The surface this nanobody covered on the Acetobacter 2-iminobutanoate/2-iminopropanoate deaminase took in a helix, the acidic loops nearby, the N-terminal strand and the C-terminal tail. Structures and effects on binding were all computational calls, and none was measured.

Target: MAHTRLRPFNTKDTYPEQELDNDLCQAVITQNTIYLRGQVPQDLDTRENVGVGDPAAQAEKVMDNIELLLSEADAKLTDICKVTVYLTDIRYREATYRVLGRRMKGVFPVFTGLVVVALARPEWLIEVDVIAERE

Starting nanobody: QVQLVESGGGLVQAGGSLRLSCAASGFTGSINRMAWYRQAPGKEREWVAAIYIRGGITRYADSVKGRFTISRDNAKNTVYLQMNSLKPEDTAVYYCNVAHLPSRTEWEQYWGQGTQVTVSA

Folding the sequences together gives this model.
Amino acid sequence: MAHTRLRPFNTKDTYPEQELDNDLCQAVITQNTIYLRGQVPQDLDTRENVGVGDPAAQAEKVMDNIELLLSEADAKLTDICKVTVYLTDIRYREATYRVLGRRMKGVFPVFTGLVVVALARPEWLIEVDVIAERE
Amino acid sequence: QVQLVESGGGLVQAGGSLRLSCAASGFTGSINRMAWYRQAPGKEREWVAAIYIRGGITRYADSVKGRFTISRDNAKNTVYLQMNSLKPEDTAVYYCNVAHLPSRTEWEQYWGQGTQVTVSA
Repeated sequence: MAHTRLRPFNTKDTYPEQELDNDLCQAVITQNTIYLRGQVPQDLDTRENVGVGDPAAQAEKVMDNIELLLSEADAKLTDICKVTVYLTDIRYREATYRVLGRRMKGVFPVFTGLVVVALARPEWLIEVDVIAERE
Repeated sequence: QVQLVESGGGLVQAGGSLRLSCAASGFTGSINRMAWYRQAPGKEREWVAAIYIRGGITRYADSVKGRFTISRDNAKNTVYLQMNSLKPEDTAVYYCNVAHLPSRTEWEQYWGQGTQVTVSA
């Protein structure tokens, strides 16, 4: 049973400052289930950070990344089933959730939100995990 | 067999325009993204623009935004890059890139051979 791996990379090449050697990818597709890598407010093509210091702008970029990856997996936002949101401060919650709610209007995902001590880079105020199921 | 054929490169003066084409053939299954990259001598290949087929979304690198336009001919499976207001720093080999799902278990990328764009001062 083969799994499809979208946008494979090694952290040595993509994040050389971390000095880690991990083989990852942006998404894994089993038969119809799509597992997205936790999306951060970093451009998928240029790797530049977007919306530094601005949780709403970061949430917009994260949703753009999610939509682009789902499109590459032949899926769409309405295929999202599970969303998990990681915040570095509870004060970012409402701004983040307003963006996510607007972008996923009518999707009705199951949803978990957490505050964590830190994400992998201090510039990232949010990270979002997504599991989707395409027909 | 899959083929990507780029054309439209050449020599142009700064401020001028060129239109690159990439004809894609031999694909089975979904074409999900068509994109342009470029590589200047001594530099790494960099992304320039992309068009995402399912959503009709177009995206551009900041260095070309407002000057370049990516578009697609639905009937011919051809992607275009209209390059206006060209600058010497746009000098590079331009590569077409296609990402597609030939089946639900495979996601693949293909690259063209490249077409040279030279912008003289």

Residues were numbered sequentially along each chain, not by an antibody scheme. Each variant was built on, and compared with, the best design so far, the parent.

With p.Arg104Gly, the binder was predicted to hold the target far more weakly. This CDR3 arginine had hydrogen-bonded to target Asn32 and, through main-chain atoms, to Arg134 and Glu135. The variant could not be placed reliably, perhaps because glycine removed the side-chain anchor and loosened the loop.

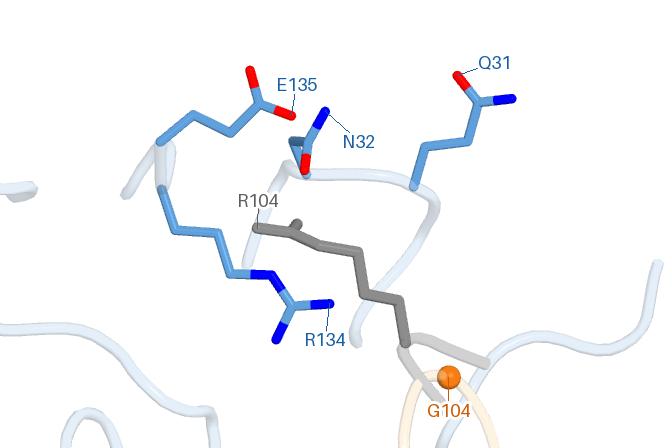
Binder p.Arg104Gly near target Asn32, Arg134 and Glu135, with the old side chain gray, the new orange and the target blue. The close-ups each come from a single predicted structure, whose polar contacts are dashed; the description keeps to bonds found in a majority of the models.

Predicted affinity for the p.Thr105Leu variant fell steeply. CDR3 Thr105 had made a backbone hydrogen bond to target Thr4, and with leucine no dependable complex emerged. Leucine has the same backbone, so its greasy bulk may have disturbed the loop's approach to the strand.

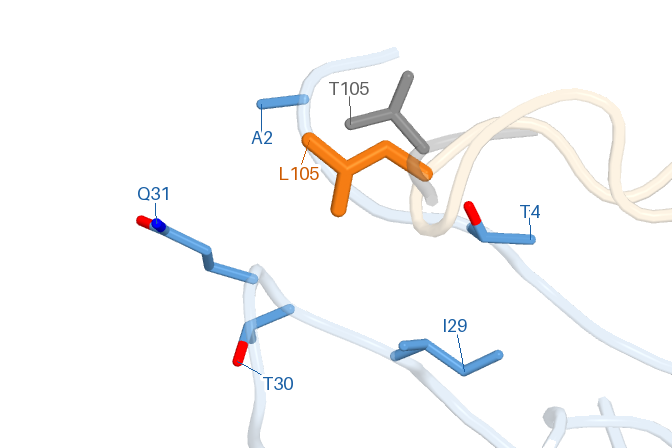
Binder p.Thr105Leu near target Thr4, Ile29 and Gln31.

Incorporating p.Ser30Ala left computed affinity about the same, and the parent stayed. Neither residue at this CDR1 position touched the target consistently. Binder Arg104 lost its bond to the target's Glu135 backbone, at no evident cost.

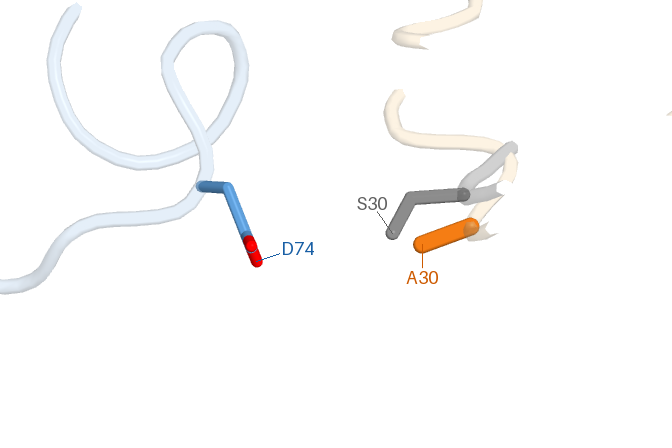
Binder p.Ser30Ala beside target Asp74.

With p.Arg54Lys/p.Ile57Leu/p.Arg59Phe/p.Trp107Phe, the modelled binder appeared to bind far less tightly. In CDR2, Arg54 had paired with target Asp74, Ile57 had rested on Glu67 and Leu68, and Arg59 had bridged Asp43 and Asp45. CDR3 Trp107 had covered target Leu6 and Arg7. The binding mode became uncertain. Losing a charge beside two aspartates was a plausible cause, but no replacement could be singled out.

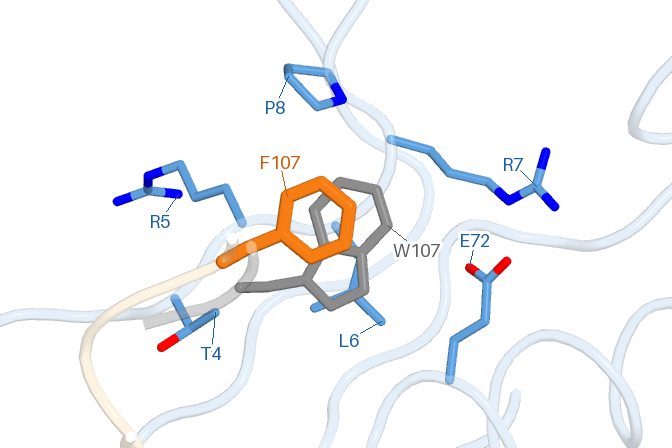
Binder p.Trp107Phe near target Leu6 and Arg7, overlaid on the parent's pose.

By the model's reckoning, p.Leu101Ala made a much weaker binder. CDR3 Leu101 had leaned on target Ala73 and Asp74, and the variant found no settled position. A methyl group was probably too short to fill that space.

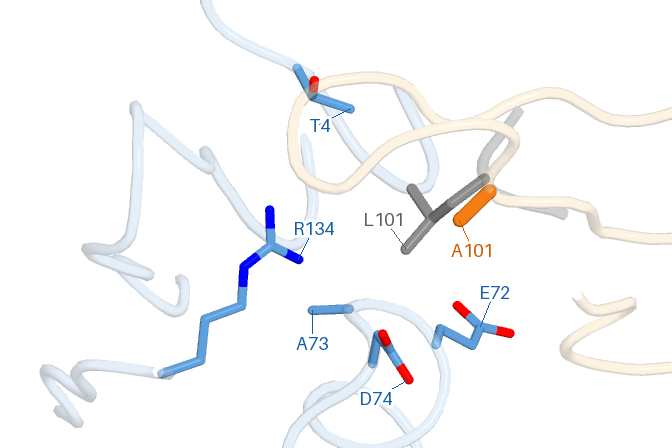
Binder p.Leu101Ala near target Ala73 and Asp74, overlaid on the parent's pose.

For p.Ser30Arg/p.Asn32Thr/p.His100Tyr/p.Glu106Ser, predicted binding improved, and this became the parent. In CDR1, Arg30 reached target Asp74 and formed a salt bridge where serine had made no lasting contact. Binder Thr32 kept asparagine's contact with target Glu72, added a hydrogen bond to its backbone and touched Asp74. In CDR3, Tyr100 stayed off the target, like the histidine, and Ser106 preserved the backbone bond to Thr4. Binder Arg33 lost its bridge to target Asp45, and Arg104 its packing against Arg134. The new CDR1 contacts suited the acidic helix end, although their share of the gain was not isolated.

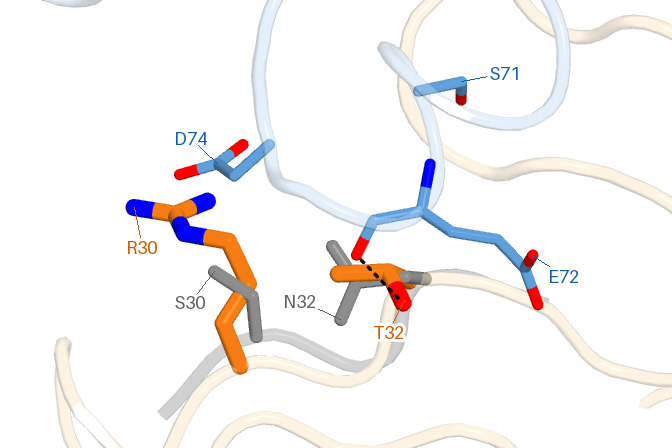
Binder p.Ser30Arg/p.Asn32Thr near target Ser71, Glu72 and Asp74.

With p.Thr32Asn/p.Thr105Gln, the target was expected to be held much more weakly. The two threonines had hydrogen-bonded to target Glu72 and Thr4, and without them the complex was poorly defined. Glutamine, like leucine, may have been too large at 105, but the reversion at 32 confounded that reading.

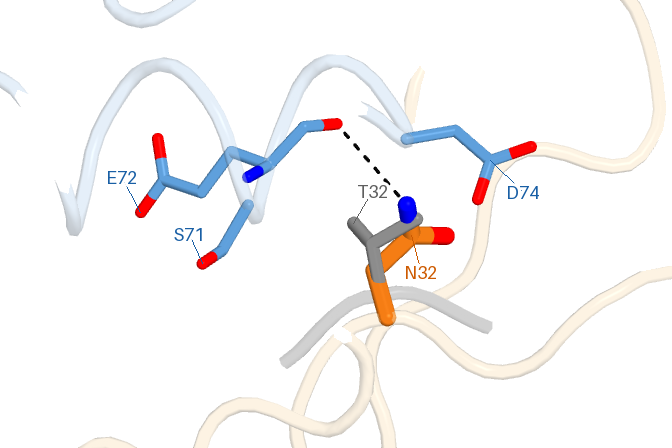
Binder p.Thr32Asn near target Glu72 and Asp74.

Predicted affinity for p.Leu101Tyr went down. The binder adopted a different pose, in which tyrosine lay against target Leu6 and Pro8 and hydrogen-bonded to the Arg7 backbone, away from leucine's site at Ala73 and Asp74. That site may have been unable to accommodate a ring tipped with a hydroxyl.

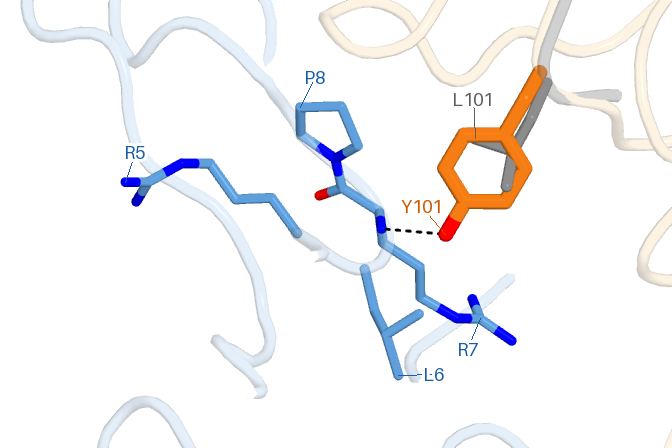
Binder p.Leu101Tyr near target Leu6, Arg7 and Pro8, with the parent overlaid on the new pose.

Incorporating p.Thr32Tyr/p.Arg33Leu/p.Arg59Gln/p.Arg104Thr sharply reduced computed affinity. Binder Thr32 and Arg33 had engaged target Glu72, Arg59 the Asp43 and Asp45 pair, and Arg104 the tail. No credible arrangement remained. Stripping three positive charges from a binder facing so many carboxylates probably hurt, and tyrosine may have crowded the helix.

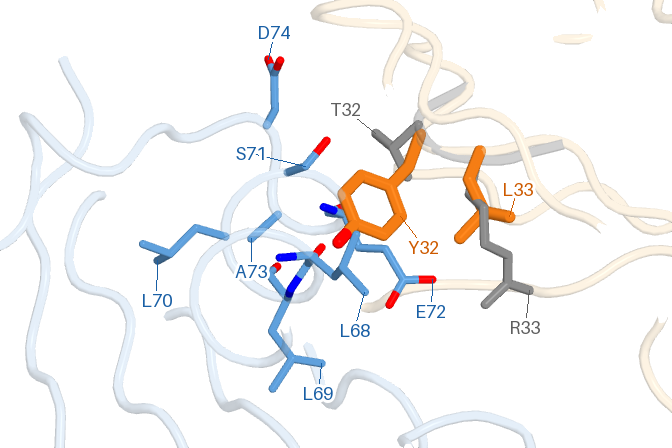
Binder p.Thr32Tyr/p.Arg33Leu near target Glu72 and Asp74, overlaid on the parent's pose.

With p.Arg104Thr/p.Ser106Thr, the binder appeared in the prediction to bind less tightly. Thr104 made no regular contact, giving up arginine's bonds to target Asn32 and Arg134. Thr106 touched target Arg5 instead of bonding to Thr4, which binder Trp107 also left. Binder Arg33 regained target Asp45 and Arg54 touched Ser71, but Arg30 came near the like-charged Arg134. CDR3 seemed to have slipped from its anchors.

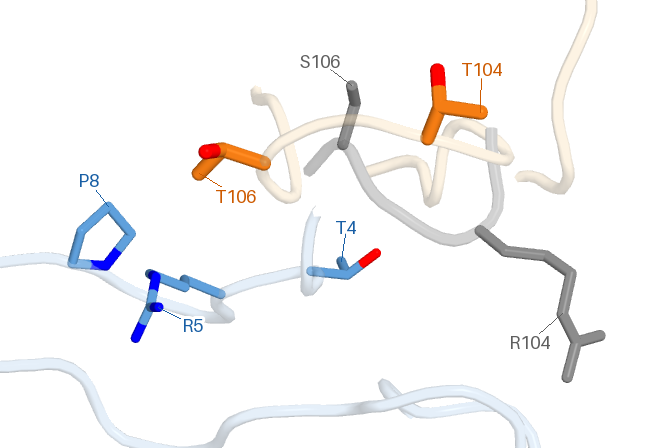
Binder p.Arg104Thr/p.Ser106Thr near target Thr4, Arg5 and Pro8, with the parent overlaid on the new pose.

The model judged p.Arg33Asp/p.Arg59Lys a far weaker binder. CDR1 Arg33 had paired with target Glu72 while sitting near Arg7. Aspartate reversed this, pairing with Arg7 but facing Glu72 with like charge. Lys59 kept both aspartate bridges but lost contact with target Leu68. Binder Arg30 traded its Asp74 bridge for a bond to the Glu72 backbone, Thr32 lost its own bond there, and Tyr52 switched from target Arg7 to Asp45. Satisfying Glu72 apparently mattered more than satisfying Arg7, though lysine may have contributed.

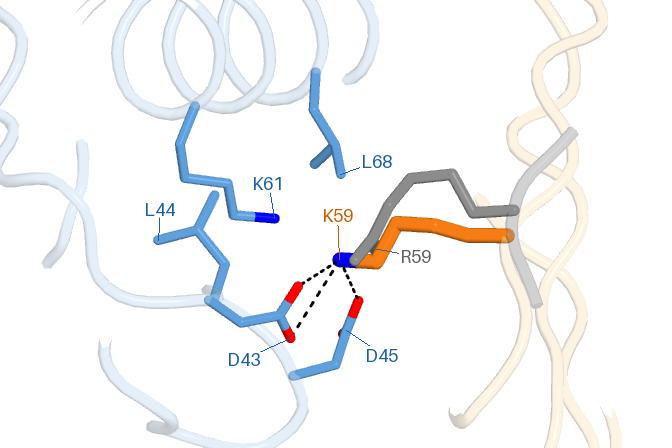
Binder p.Arg59Lys near target Asp43, Asp45 and Leu68.

The takeaway for p.Arg30Ser/p.Thr32Asn was that predicted binding deteriorated badly. These reversions removed the residues that had bridged target Asp74 and bonded to the Glu72 backbone, and the model could no longer seat the binder with any assurance. This supported the value of the CDR1 pair, at least alongside Tyr100 and Ser106.

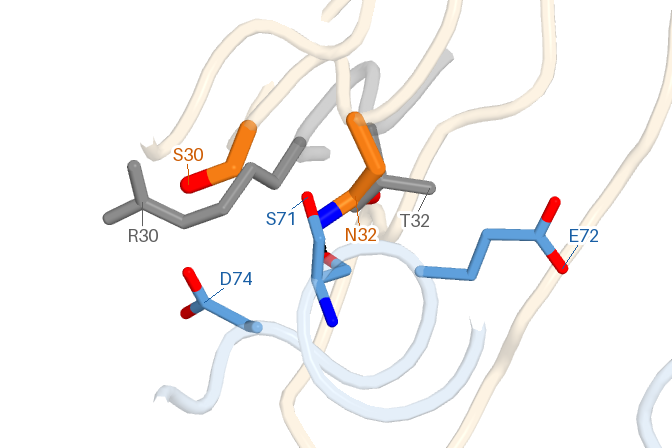
Binder p.Arg30Ser/p.Thr32Asn near target Glu72 and Asp74.

With p.Leu101Phe/p.Thr105Asn, the target was predicted to be held more tightly, and both replacements were carried forward. Phenylalanine kept leucine's contact with target Ala73 and exchanged Asp74 for Ile29, a more fitting hydrophobic partner. Asn105, small and polar like threonine, retained the backbone bond to target Thr4. A ring without tyrosine's hydroxyl seemed the likelier source of the gain, but neither replacement was tried alone.

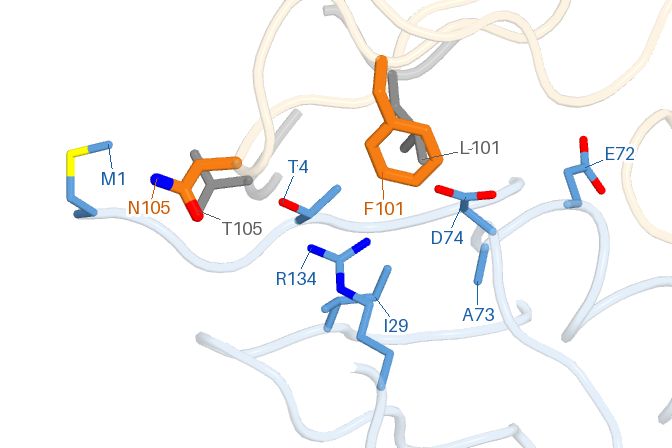
Binder p.Leu101Phe/p.Thr105Asn near target Thr4, Ile29 and Ala73.

Predicted affinity for p.Thr58Leu went up, making it the parent. Neither side chain at this CDR2 position had a persistent target contact, and binder Arg54 merely stopped resting against target Lys76. The contacts did not explain the gain.

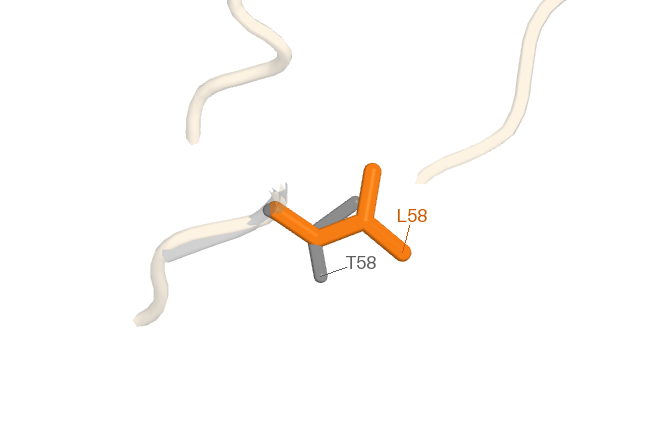
Binder p.Thr58Leu, with no target residue close enough to draw.

Incorporating p.Arg33Phe/p.Arg54Leu/p.Ala99Leu/p.Arg104Lys greatly reduced expected affinity. Binder Arg33 and CDR3 Ala99 had met target Glu72, Arg54 had bonded to Ser71 and Asp74, and Arg104 to Asn32 and Arg134. The variant's placement was unresolved. Hydrophobic side chains could not replace two salt bridges, a likely cause, though the four effects were inseparable.

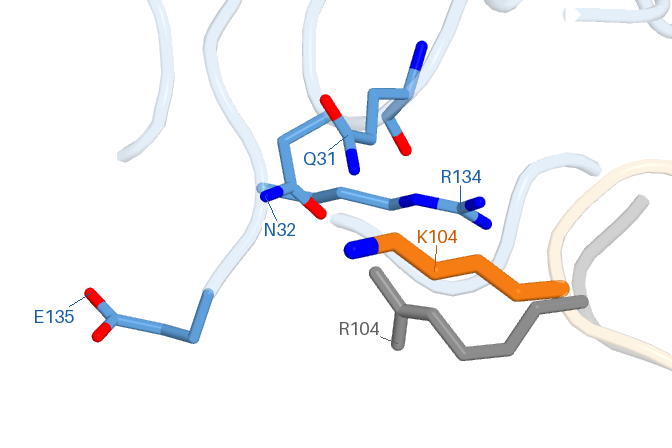
Binder p.Arg104Lys near target Asn32 and Arg134, overlaid on the parent's pose.

The best design carried p.Ser30Arg/p.Asn32Thr/p.Thr58Leu/p.His100Tyr/p.Leu101Phe/p.Thr105Asn/p.Glu106Ser. It had a confidently modelled interface and was predicted to bind far better than the starting nanobody.

Final nanobody: QVQLVESGGGLVQAGGSLRLSCAASGFTGRITRMAWYRQAPGKEREWVAAIYIRGGILRYADSVKGRFTISRDNAKNTVYLQMNSLKPEDTAVYYCNVAYFPSRNSWEQYWGQGTQVTVSA

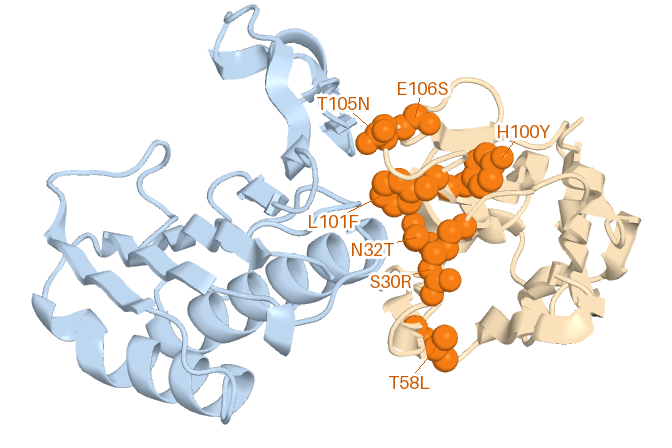
The final complex, with the target pale blue, the binder pale orange and side chains that differ from the start as orange spheres.

The predictions favored a binder that met the target's acidic patches with arginines: 30 and 54 at Asp74, 33 at Glu72 and 59 at Asp43, with Thr32 bonding to the Glu72 backbone. Binder Trp47, Tyr52, Ile57 and Trp107 supplied packing around them, although none was varied alone. In CDR3, the preference was for a sizeable hydrophobe at 101, where phenylalanine finally touched target Leu6, Ile29 and Ala73, for arginine at 104 against the tail, and for small polar residues at 105 and 106 that kept the backbone bonds to Thr4. The predictions disfavored alanine or tyrosine at 101, glycine at 104, leucine at 105, and combinations that removed or reversed the positive charges facing the target's carboxylates.